Fitting a minibinder to a Bacillus DUF4268 protein

The starting design is a 79-residue, four-helix minibinder set against a DUF4268 domain-containing protein from Bacillus. Its third helix lies across the target's strands, while the other three mainly meet a helical region and an adjoining loop. All structures and binding changes here are computed, not measured in the lab.

Target: MNTYVVTEETEGWRYLDEIIKQTIYAGSDKQSAFDCNVDTEKSRLILDVWFNGRVIKSFSRSFEKEWILFFDQLAITKHEIQDYSEKLCKAQETLRLIDGAQEI

Starting design: SPELEEAVRIISQFPKGMRALENLIEAAQAGDPEAVNDRTRELSRVIQYLVWKGDDPETYRRLTKAHSVIYEALEEASQ

This is the structural model for those sequences.
């Protein structure tokens, strides 16, 4: 059974980069969750799909735009993670060499 | 992979992006599938935040492409 949680994130006014968060829907009705919308450019929505205490999918929606899936849980094994780790570490090492040269 | 290197470069130009990438790499080095998923979600959320705060279509295009490259690398590893 999936639980849908929609959180509105709104730009605050009290300090730089303030974000005010408010849950505007929480329940099992998918249509009710995806019917949520924003009426200002200062706000956006995050919709999380919960299953067995974990977020398995996340969507975002900005003013006058459609929902965008930005996270979908993947079944990944320990073996597969080693290959992924090596690729990411190599890419990050290349970036660090470039940054080091720029600092000299 | 030149595409992955470029994606890492683009995201790392943003402090929040660089921090999220470092956390993802740490989770991957630990070999913890649940942590990798958690850090991938956080990276994706950070990128969506940066796209939302950015007013520049070019920044949106670059970040969205970089995100897809990172995600595809994980998806390929999981298959």
């Amino acid at each position: 059974m999936n639980t849908y949680v929609v959180t509105e994130e709104t730009e605050g006014w009290r300090y730089l980069d303030e974000i005010i968060k408010q849950t505007i829907y929480a329940g099992s009705d998918k249509q009710s969750a995806f019917d949520c919308n924003v009426d200002t450019e200062k706000s956006r929505l995050i919709l999380d799909v919960w299953f067995n205490g974990r977020v398995i999918k996340s969507f975002s929606r900005s003013f006058e735009k459609e929902w965008i899936l930005f996270f979908d849980q993947l079944a990944i094994t320990k073996h597969e993670i080693q290959d992924y780790s090596e690729k990411l570490c190599k890419a990050q090492e290349t970036l660090r060499l470039i940054d080091g040269a720029q600092e000299i | 992979s030149p595409e992955l290197e470029e994606a890492v470069r683009i995201i790392s130009q943003f402090p929040k992006g660089m921090r999220a990438l470092e956390n993802l790499i740490e989770a991957a080095q630990a070999g913890d599938p649940e942590a990798v998923n958690d850090r991938t979600r956080e990276l994706s959320r950070v990128i969506q935040y940066l796209v939302w705060k950015g007013d520049d279509p070019e920044t949106y295009r670059r970040l969205t492409k970089a995100h897809s490259v990172i995600y595809e690398a994980l998806e390929e590893a999981s298959q």

Each candidate is built on the best design so far, called the baseline, and compared with it. Substitutions carry forward only when the candidate improves on that baseline.

Is p.Arg41Thr/p.Ser78Asn a better binder than the baseline? No, it is predicted to be far poorer. In the baseline, Arg41 on helix 3 forms a salt bridge with target Asp48, hydrogen-bonds to Ser58 and rests against Val55 and Phe71. Binder Ser78, on helix 4, touches target Ile76. The candidate cannot be placed reliably, so the cause is uncertain.

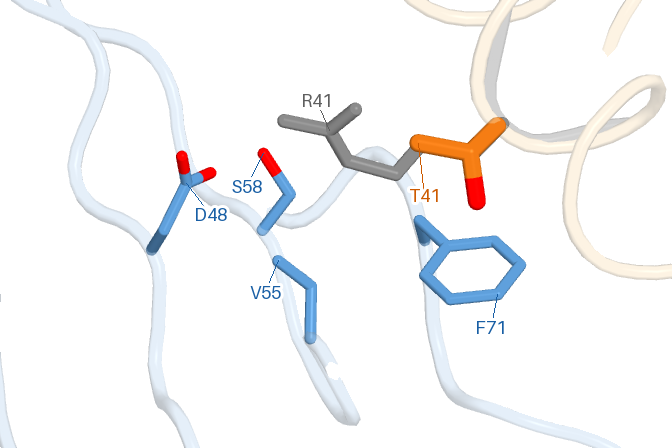
The p.Arg41Thr site, with the old side chain gray, the new one orange, and target Asp48, Val55, Ser58 and Phe71 blue. These views use one predicted model apiece and draw its polar contacts as dashes; only those that persist from model to model count as bonds in the text.

What is the likely effect of p.Glu75Gln? No real change is predicted. Either side chain on helix 4 lies against target Leu74, suggesting that this contact needs no negative charge.

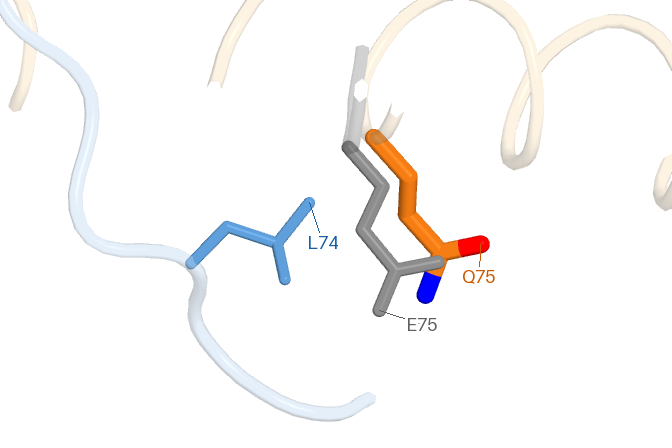
The p.Glu75Gln site beside target Leu74.

Could p.Trp52Lys/p.Ala73Ile cost the binder some grip? Yes, the modelled grip loosens. Trp52 on helix 3 ordinarily covers target Glu11, Ile19, Ser43 and Arg44, and Ala73 on helix 4 meets target Tyr84. Lysine lacks the broad ring and isoleucine adds bulk, but with no dependable structure for this candidate, either explanation is conjecture.

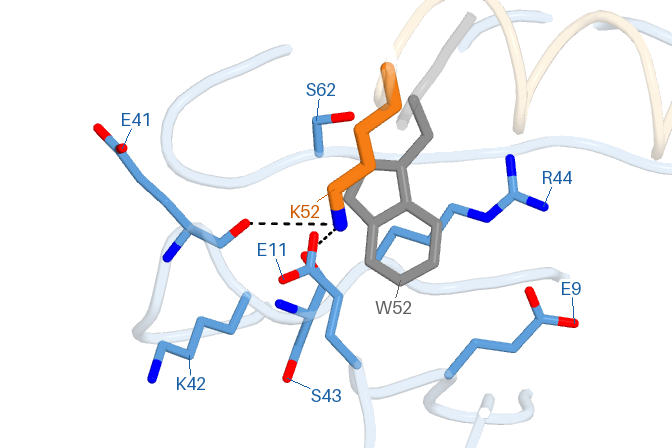
The p.Trp52Lys site near target Glu11, Ser43 and Arg44.

Does p.Asn37Tyr/p.Ser44Leu make a better binder? No, a poorer one is predicted. On helix 3, Asn37 and Ser44 hydrogen-bond to the target backbone at Leu74 and Phe70, respectively. Larger side chains may not fit these close approaches, though no trustworthy arrangement emerges to confirm it.

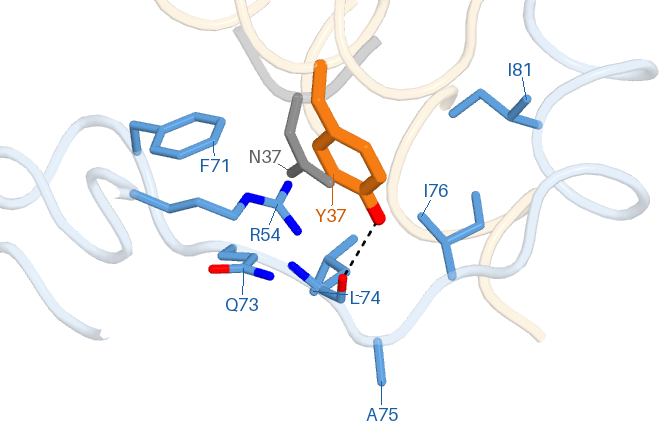
The p.Asn37Tyr site near target Gln73 and Leu74.

What should we expect from p.Ala28Ser/p.Arg41Asn? Computed binding stays about the same. Ser28 on helix 2 keeps alanine's contact with target Ser85. Binder Asn41 retains only target Phe71, but binder Arg45 leaves target Glu9 and takes over the bonds to Asp48 and Ser58. This neighbor plausibly compensates for the missing arginine.

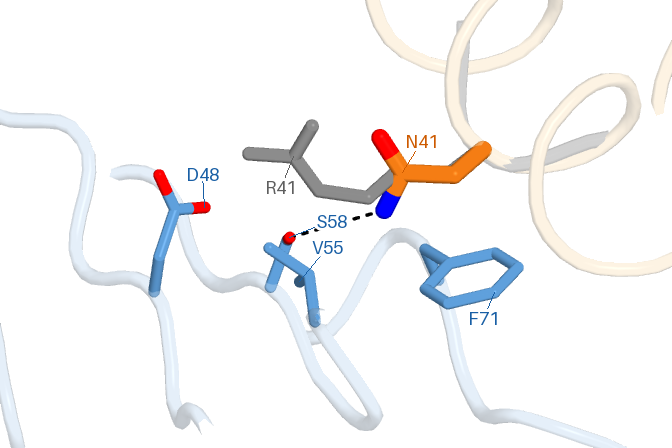
The p.Arg41Asn site with target Asp48, Val55, Ser58 and Phe71.

Could p.Ile11Val/p.Lys65Glu weaken the hold? No, the predicted hold is much as before. These positions, on helices 1 and 4, make no lasting target contact in either form. Helix 1 loses contacts with target Ala91 and Leu95, at no apparent cost.

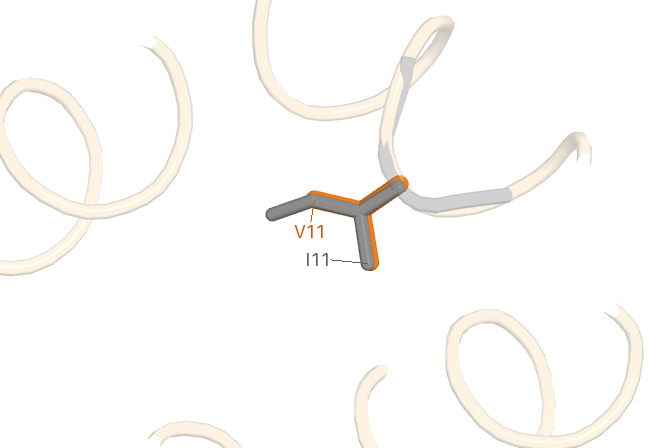
The p.Ile11Val site, with no target residue close enough to draw.

Is p.Leu4Met/p.Glu34Asp better than the baseline? Yes, it is predicted to bind better, and both substitutions carry forward. On helix 1, Met4 touches target Leu88, whereas leucine also reached Lys87 and Ala91. On helix 3, the shorter Asp34 keeps the salt bridge to target Arg54 and adds a hydrogen bond from its own backbone. The backbone of binder Ile70 also gains one to target Tyr84. These bonds may explain the gain, but neither substitution can be credited alone.

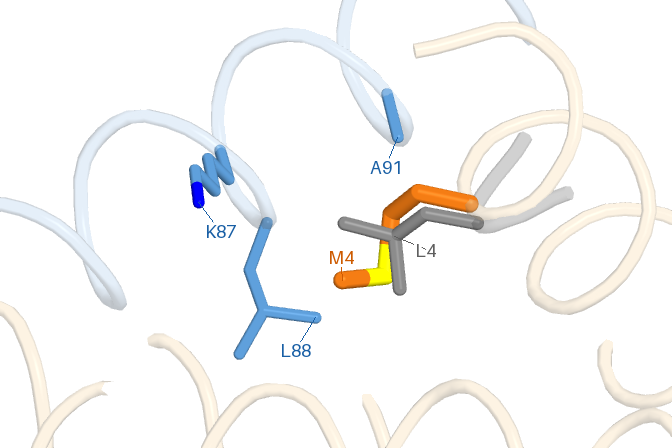
The p.Leu4Met site with target Lys87, Leu88 and Ala91.

What is the likely effect of p.Val8Arg/p.Glu75Tyr? A loss in binding is predicted. Val8 on helix 1 touches target Ala91; arginine also reaches Leu88 and Gln92, hydrogen-bonding to both. Binder Tyr75 keeps the contact with target Leu74. The added bonds may fail to repay the cost of partly burying a charge on a largely nonpolar patch, although the tyrosine could also contribute.

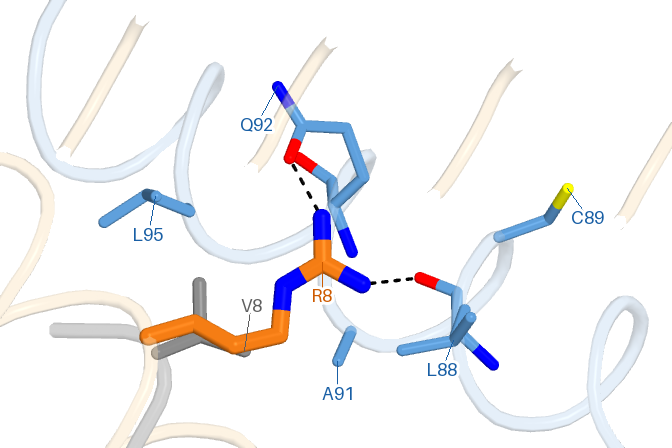
The p.Val8Arg site with target Leu88, Ala91 and Gln92.

Could p.Arg45Tyr cost some grip? No, the modelled grip tightens greatly, and this becomes the baseline. Arg45 on helix 3 pairs with target Glu9 but sits near the positive Lys21 and Arg44. Tyrosine hydrogen-bonds to Glu9, keeps the Phe70 contact and adds Ile46. Removing repulsion while improving packing probably explains the gain, which comes despite binder Asp34 losing its backbone bond to target Arg54 and binder Trp52 losing touch with target Lys42.

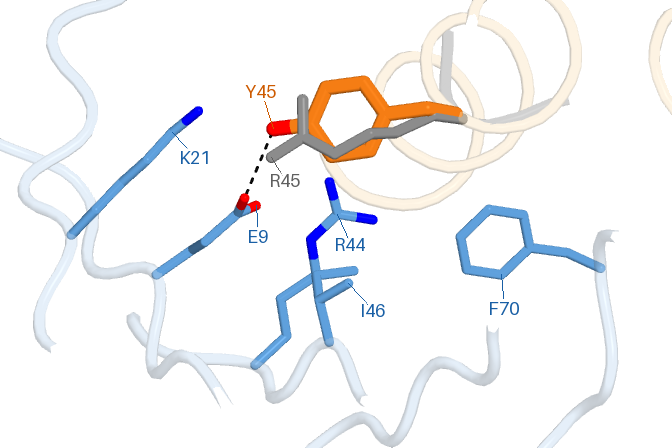
The p.Arg45Tyr site among target Glu9, Lys21, Arg44, Ile46 and Phe70.

Does p.Met4Gly/p.Leu74Gln improve on the baseline? No, predicted binding is poorer. Glycine gives up the contacts Met4 now makes with target Leu88 and Ala91, and may destabilize helix 1. On helix 4, Gln74 gains a hydrogen bond to target Tyr84 and still touches target Leu74, but loses Ile76. Both substitutions remove nonpolar packing, a plausible cause.

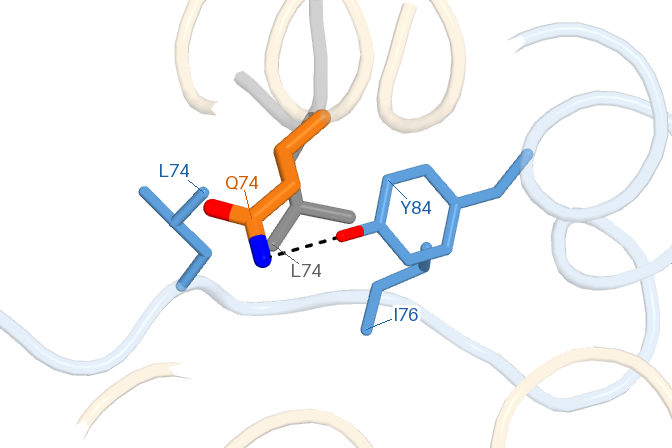
The binder's p.Leu74Gln site with target Leu74, Ile76 and Tyr84.

What is p.Val8Met/p.Ser78Ala likely to do? A gain in binding is predicted, and both substitutions join the baseline. Where valine now touches target Ala91 and Leu95, Met8 also covers Leu88 and Gln92, offering reach without arginine's charge. Binder Ala78 stays against target Ile76 and suits a helix better than serine, while binder Asp34 recovers its backbone bond. Either substitution, or both, may help.

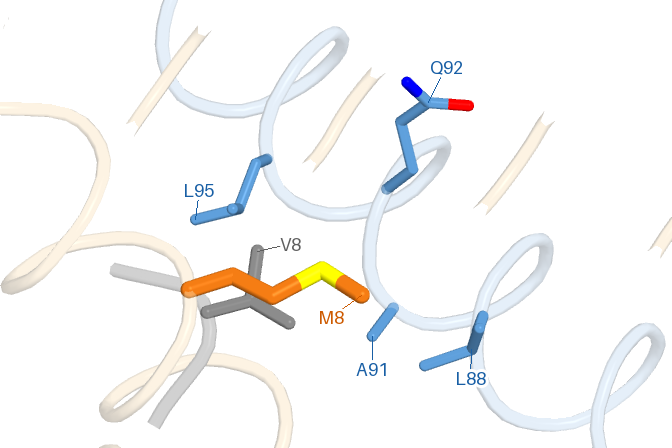
The p.Val8Met site with target Leu88, Ala91, Gln92 and Leu95.

Could p.Asn37Gln/p.Gln48His loosen the grip? Yes, the computed grip weakens. On helix 3, Gln37 preserves the bond to the backbone of target Leu74. Further along, His48 stays against target Phe70 but trades the Ser60 hydrogen bond for one from its own backbone to target Arg44. The lost bond or the extra length at binder position 37 may be responsible.

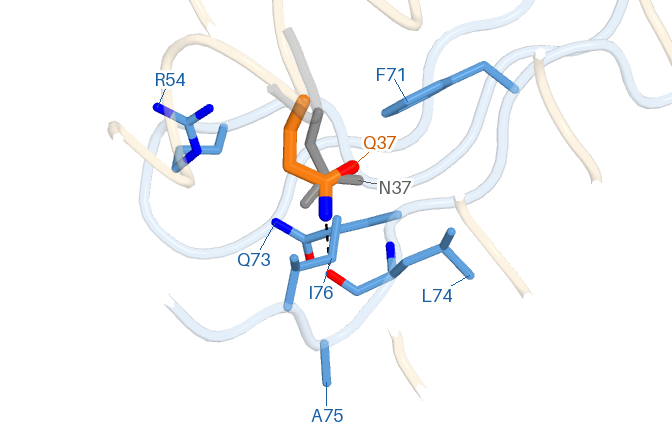
The p.Asn37Gln site near target Gln73 and Leu74.

Is p.Ile25Phe/p.Ala28Leu a better binder? No, it is predicted to be poorer. On helix 2, Phe25 keeps target Leu88 but loses Gln92, and Leu28 shifts from target Ser85 to Tyr84 and Leu88. Other binder residues gain some contacts but lose those with target Gln92, Cys89 and Ile76, suggesting that the added bulk disturbs the fit.

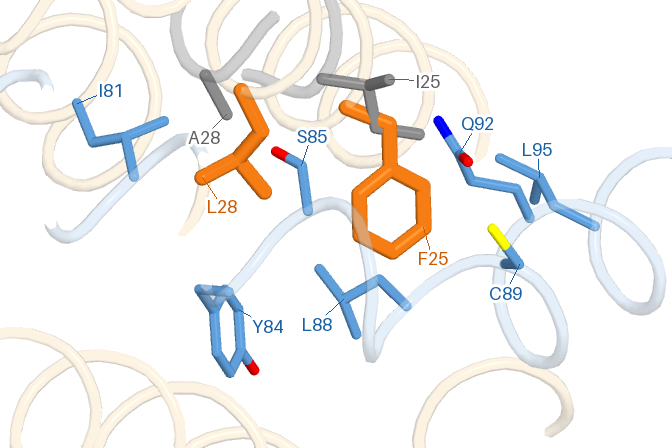
The p.Ile25Phe/p.Ala28Leu sites facing target Tyr84, Ser85, Leu88 and Gln92.

What is the likely effect of p.Leu24Phe/p.Lys53Phe? No real change is expected. Phe24 on helix 2 settles against target Tyr84 and Leu88, which leucine only grazes. Phe53 on helix 3 gives up the salt bridge to target Glu11 and reaches Ile19, while binder Tyr71 loses its bond to the backbone of target Asp72. Gains and losses may cancel.

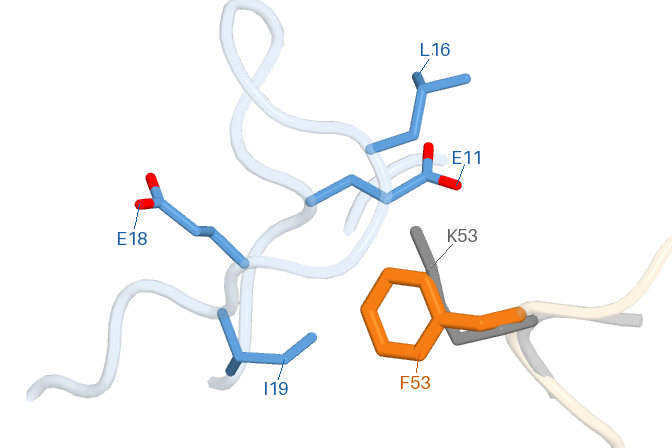
The p.Lys53Phe site near target Glu11 and Ile19.

Could p.Arg9Lys/p.Asp34Leu weaken the hold? No, the modelled hold stays about level. Position 9 on helix 1 merely brushes target Leu95 either way. Binder Leu34 loses the salt bridge to target Arg54 but keeps the packing and backbone bond, so that charge pair appears dispensable.

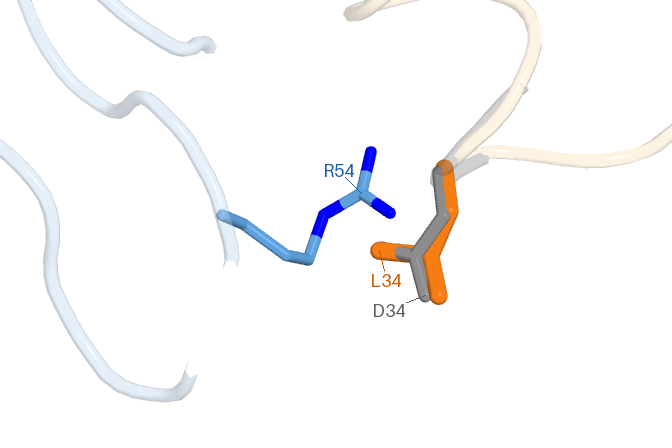
The p.Asp34Leu site beside target Arg54.

Does p.Gln48Glu/p.Leu74Val bind better than the baseline? No, the two are predicted to be on par. Binder Glu48 retains the hydrogen bond to target Ser60 and adds a backbone bond to Arg44. Binder Val74 still meets target Leu74, Ile76 and Tyr84. Although surrounding contacts shift, both positions seem to keep the chemistry they need.

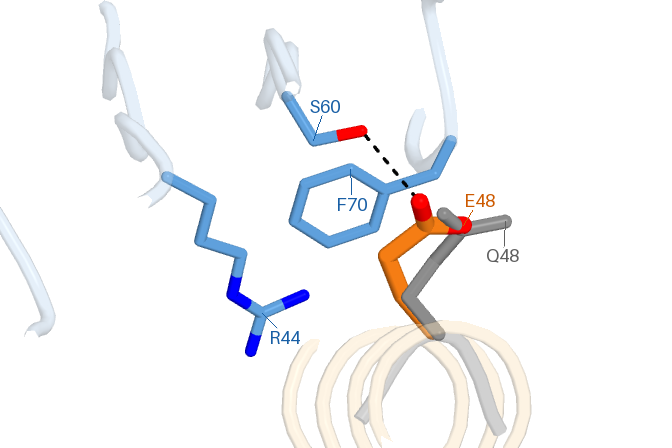
The p.Gln48Glu site with target Arg44, Ser60 and Phe70.

What should we expect from p.Leu24Val/p.Gln79Tyr? Computed binding falls. Before and after, binder position 24 only skims target Tyr84 and Leu88, and the terminal position 79 only skims target Glu80. The contacts do not explain this loss.

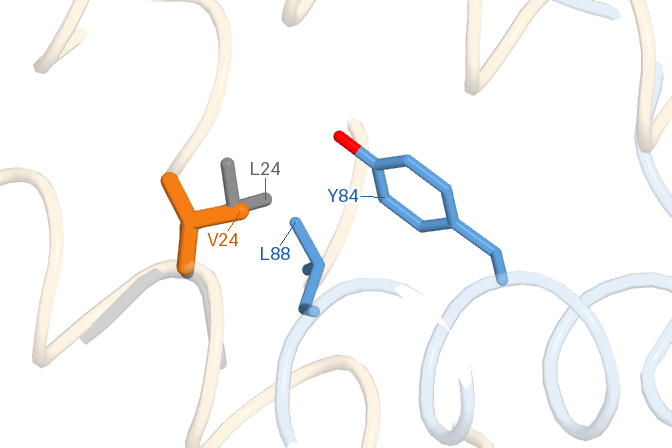
The p.Leu24Val site near target Tyr84 and Leu88.

Could p.Lys53Arg cost the binder some grip? No, the predicted grip stays much the same. Arginine keeps the salt bridge to target Glu11 and adds another to Asp17. Competition from water may leave the extra pairing worth little.

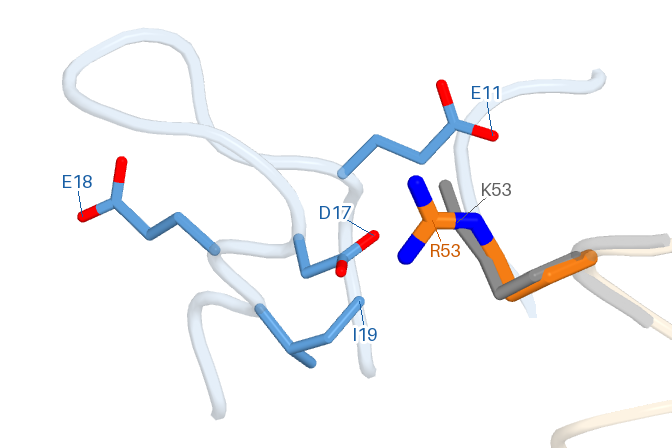
The p.Lys53Arg site near target Glu11 and Asp17.

The best design overall carries p.Leu4Met/p.Val8Met/p.Glu34Asp/p.Arg45Tyr/p.Ser78Ala. It is predicted to bind far better than the starting design, and its interface is modelled with confidence.

Final design: SPEMEEAMRIISQFPKGMRALENLIEAAQAGDPDAVNDRTRELSYVIQYLVWKGDDPETYRRLTKAHSVIYEALEEAAQ

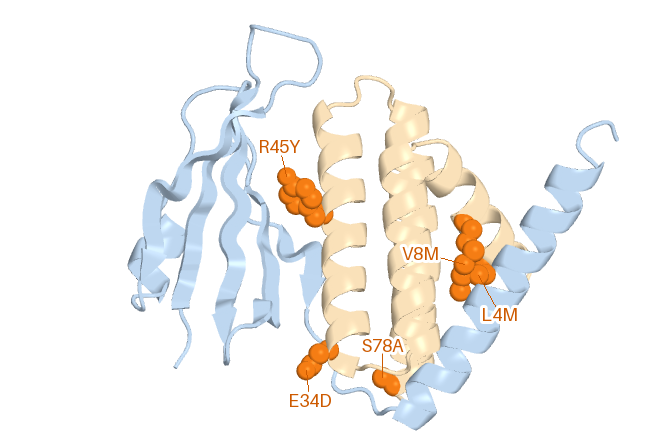
The final complex, with the target pale blue, the binder pale orange and the side chains that differ from the start as orange spheres.

Across the target's strands, the predictions favor tyrosine over arginine at binder position 45, where an uncharged ring meets target Glu9, Ile46 and Phe70. This is the only gain traced to a single substitution. They also support keeping the compact Asn37 and Ser44 for bonds to the target backbone, the broad Trp52, and glutamine or glutamate at 48 for target Ser60, though that evidence comes from paired substitutions. Binder Arg41 is worth retaining for target Asp48 and Ser58, since its one tolerated replacement had Arg45 available to step in.

Against the target's helical region and loop, the predictions favor nonpolar side chains of fitting size: methionines at binder positions 4 and 8, isoleucine at 25, a small residue at 28, leucine or valine at 74, and alanine at 78. Candidates with glycine at 4, arginine at 8, extra bulk at 25 and 28, or glutamine at 74 fare worse, so these are best avoided. Additional salt bridges and hydrogen bonds do not by themselves assure better predicted binding.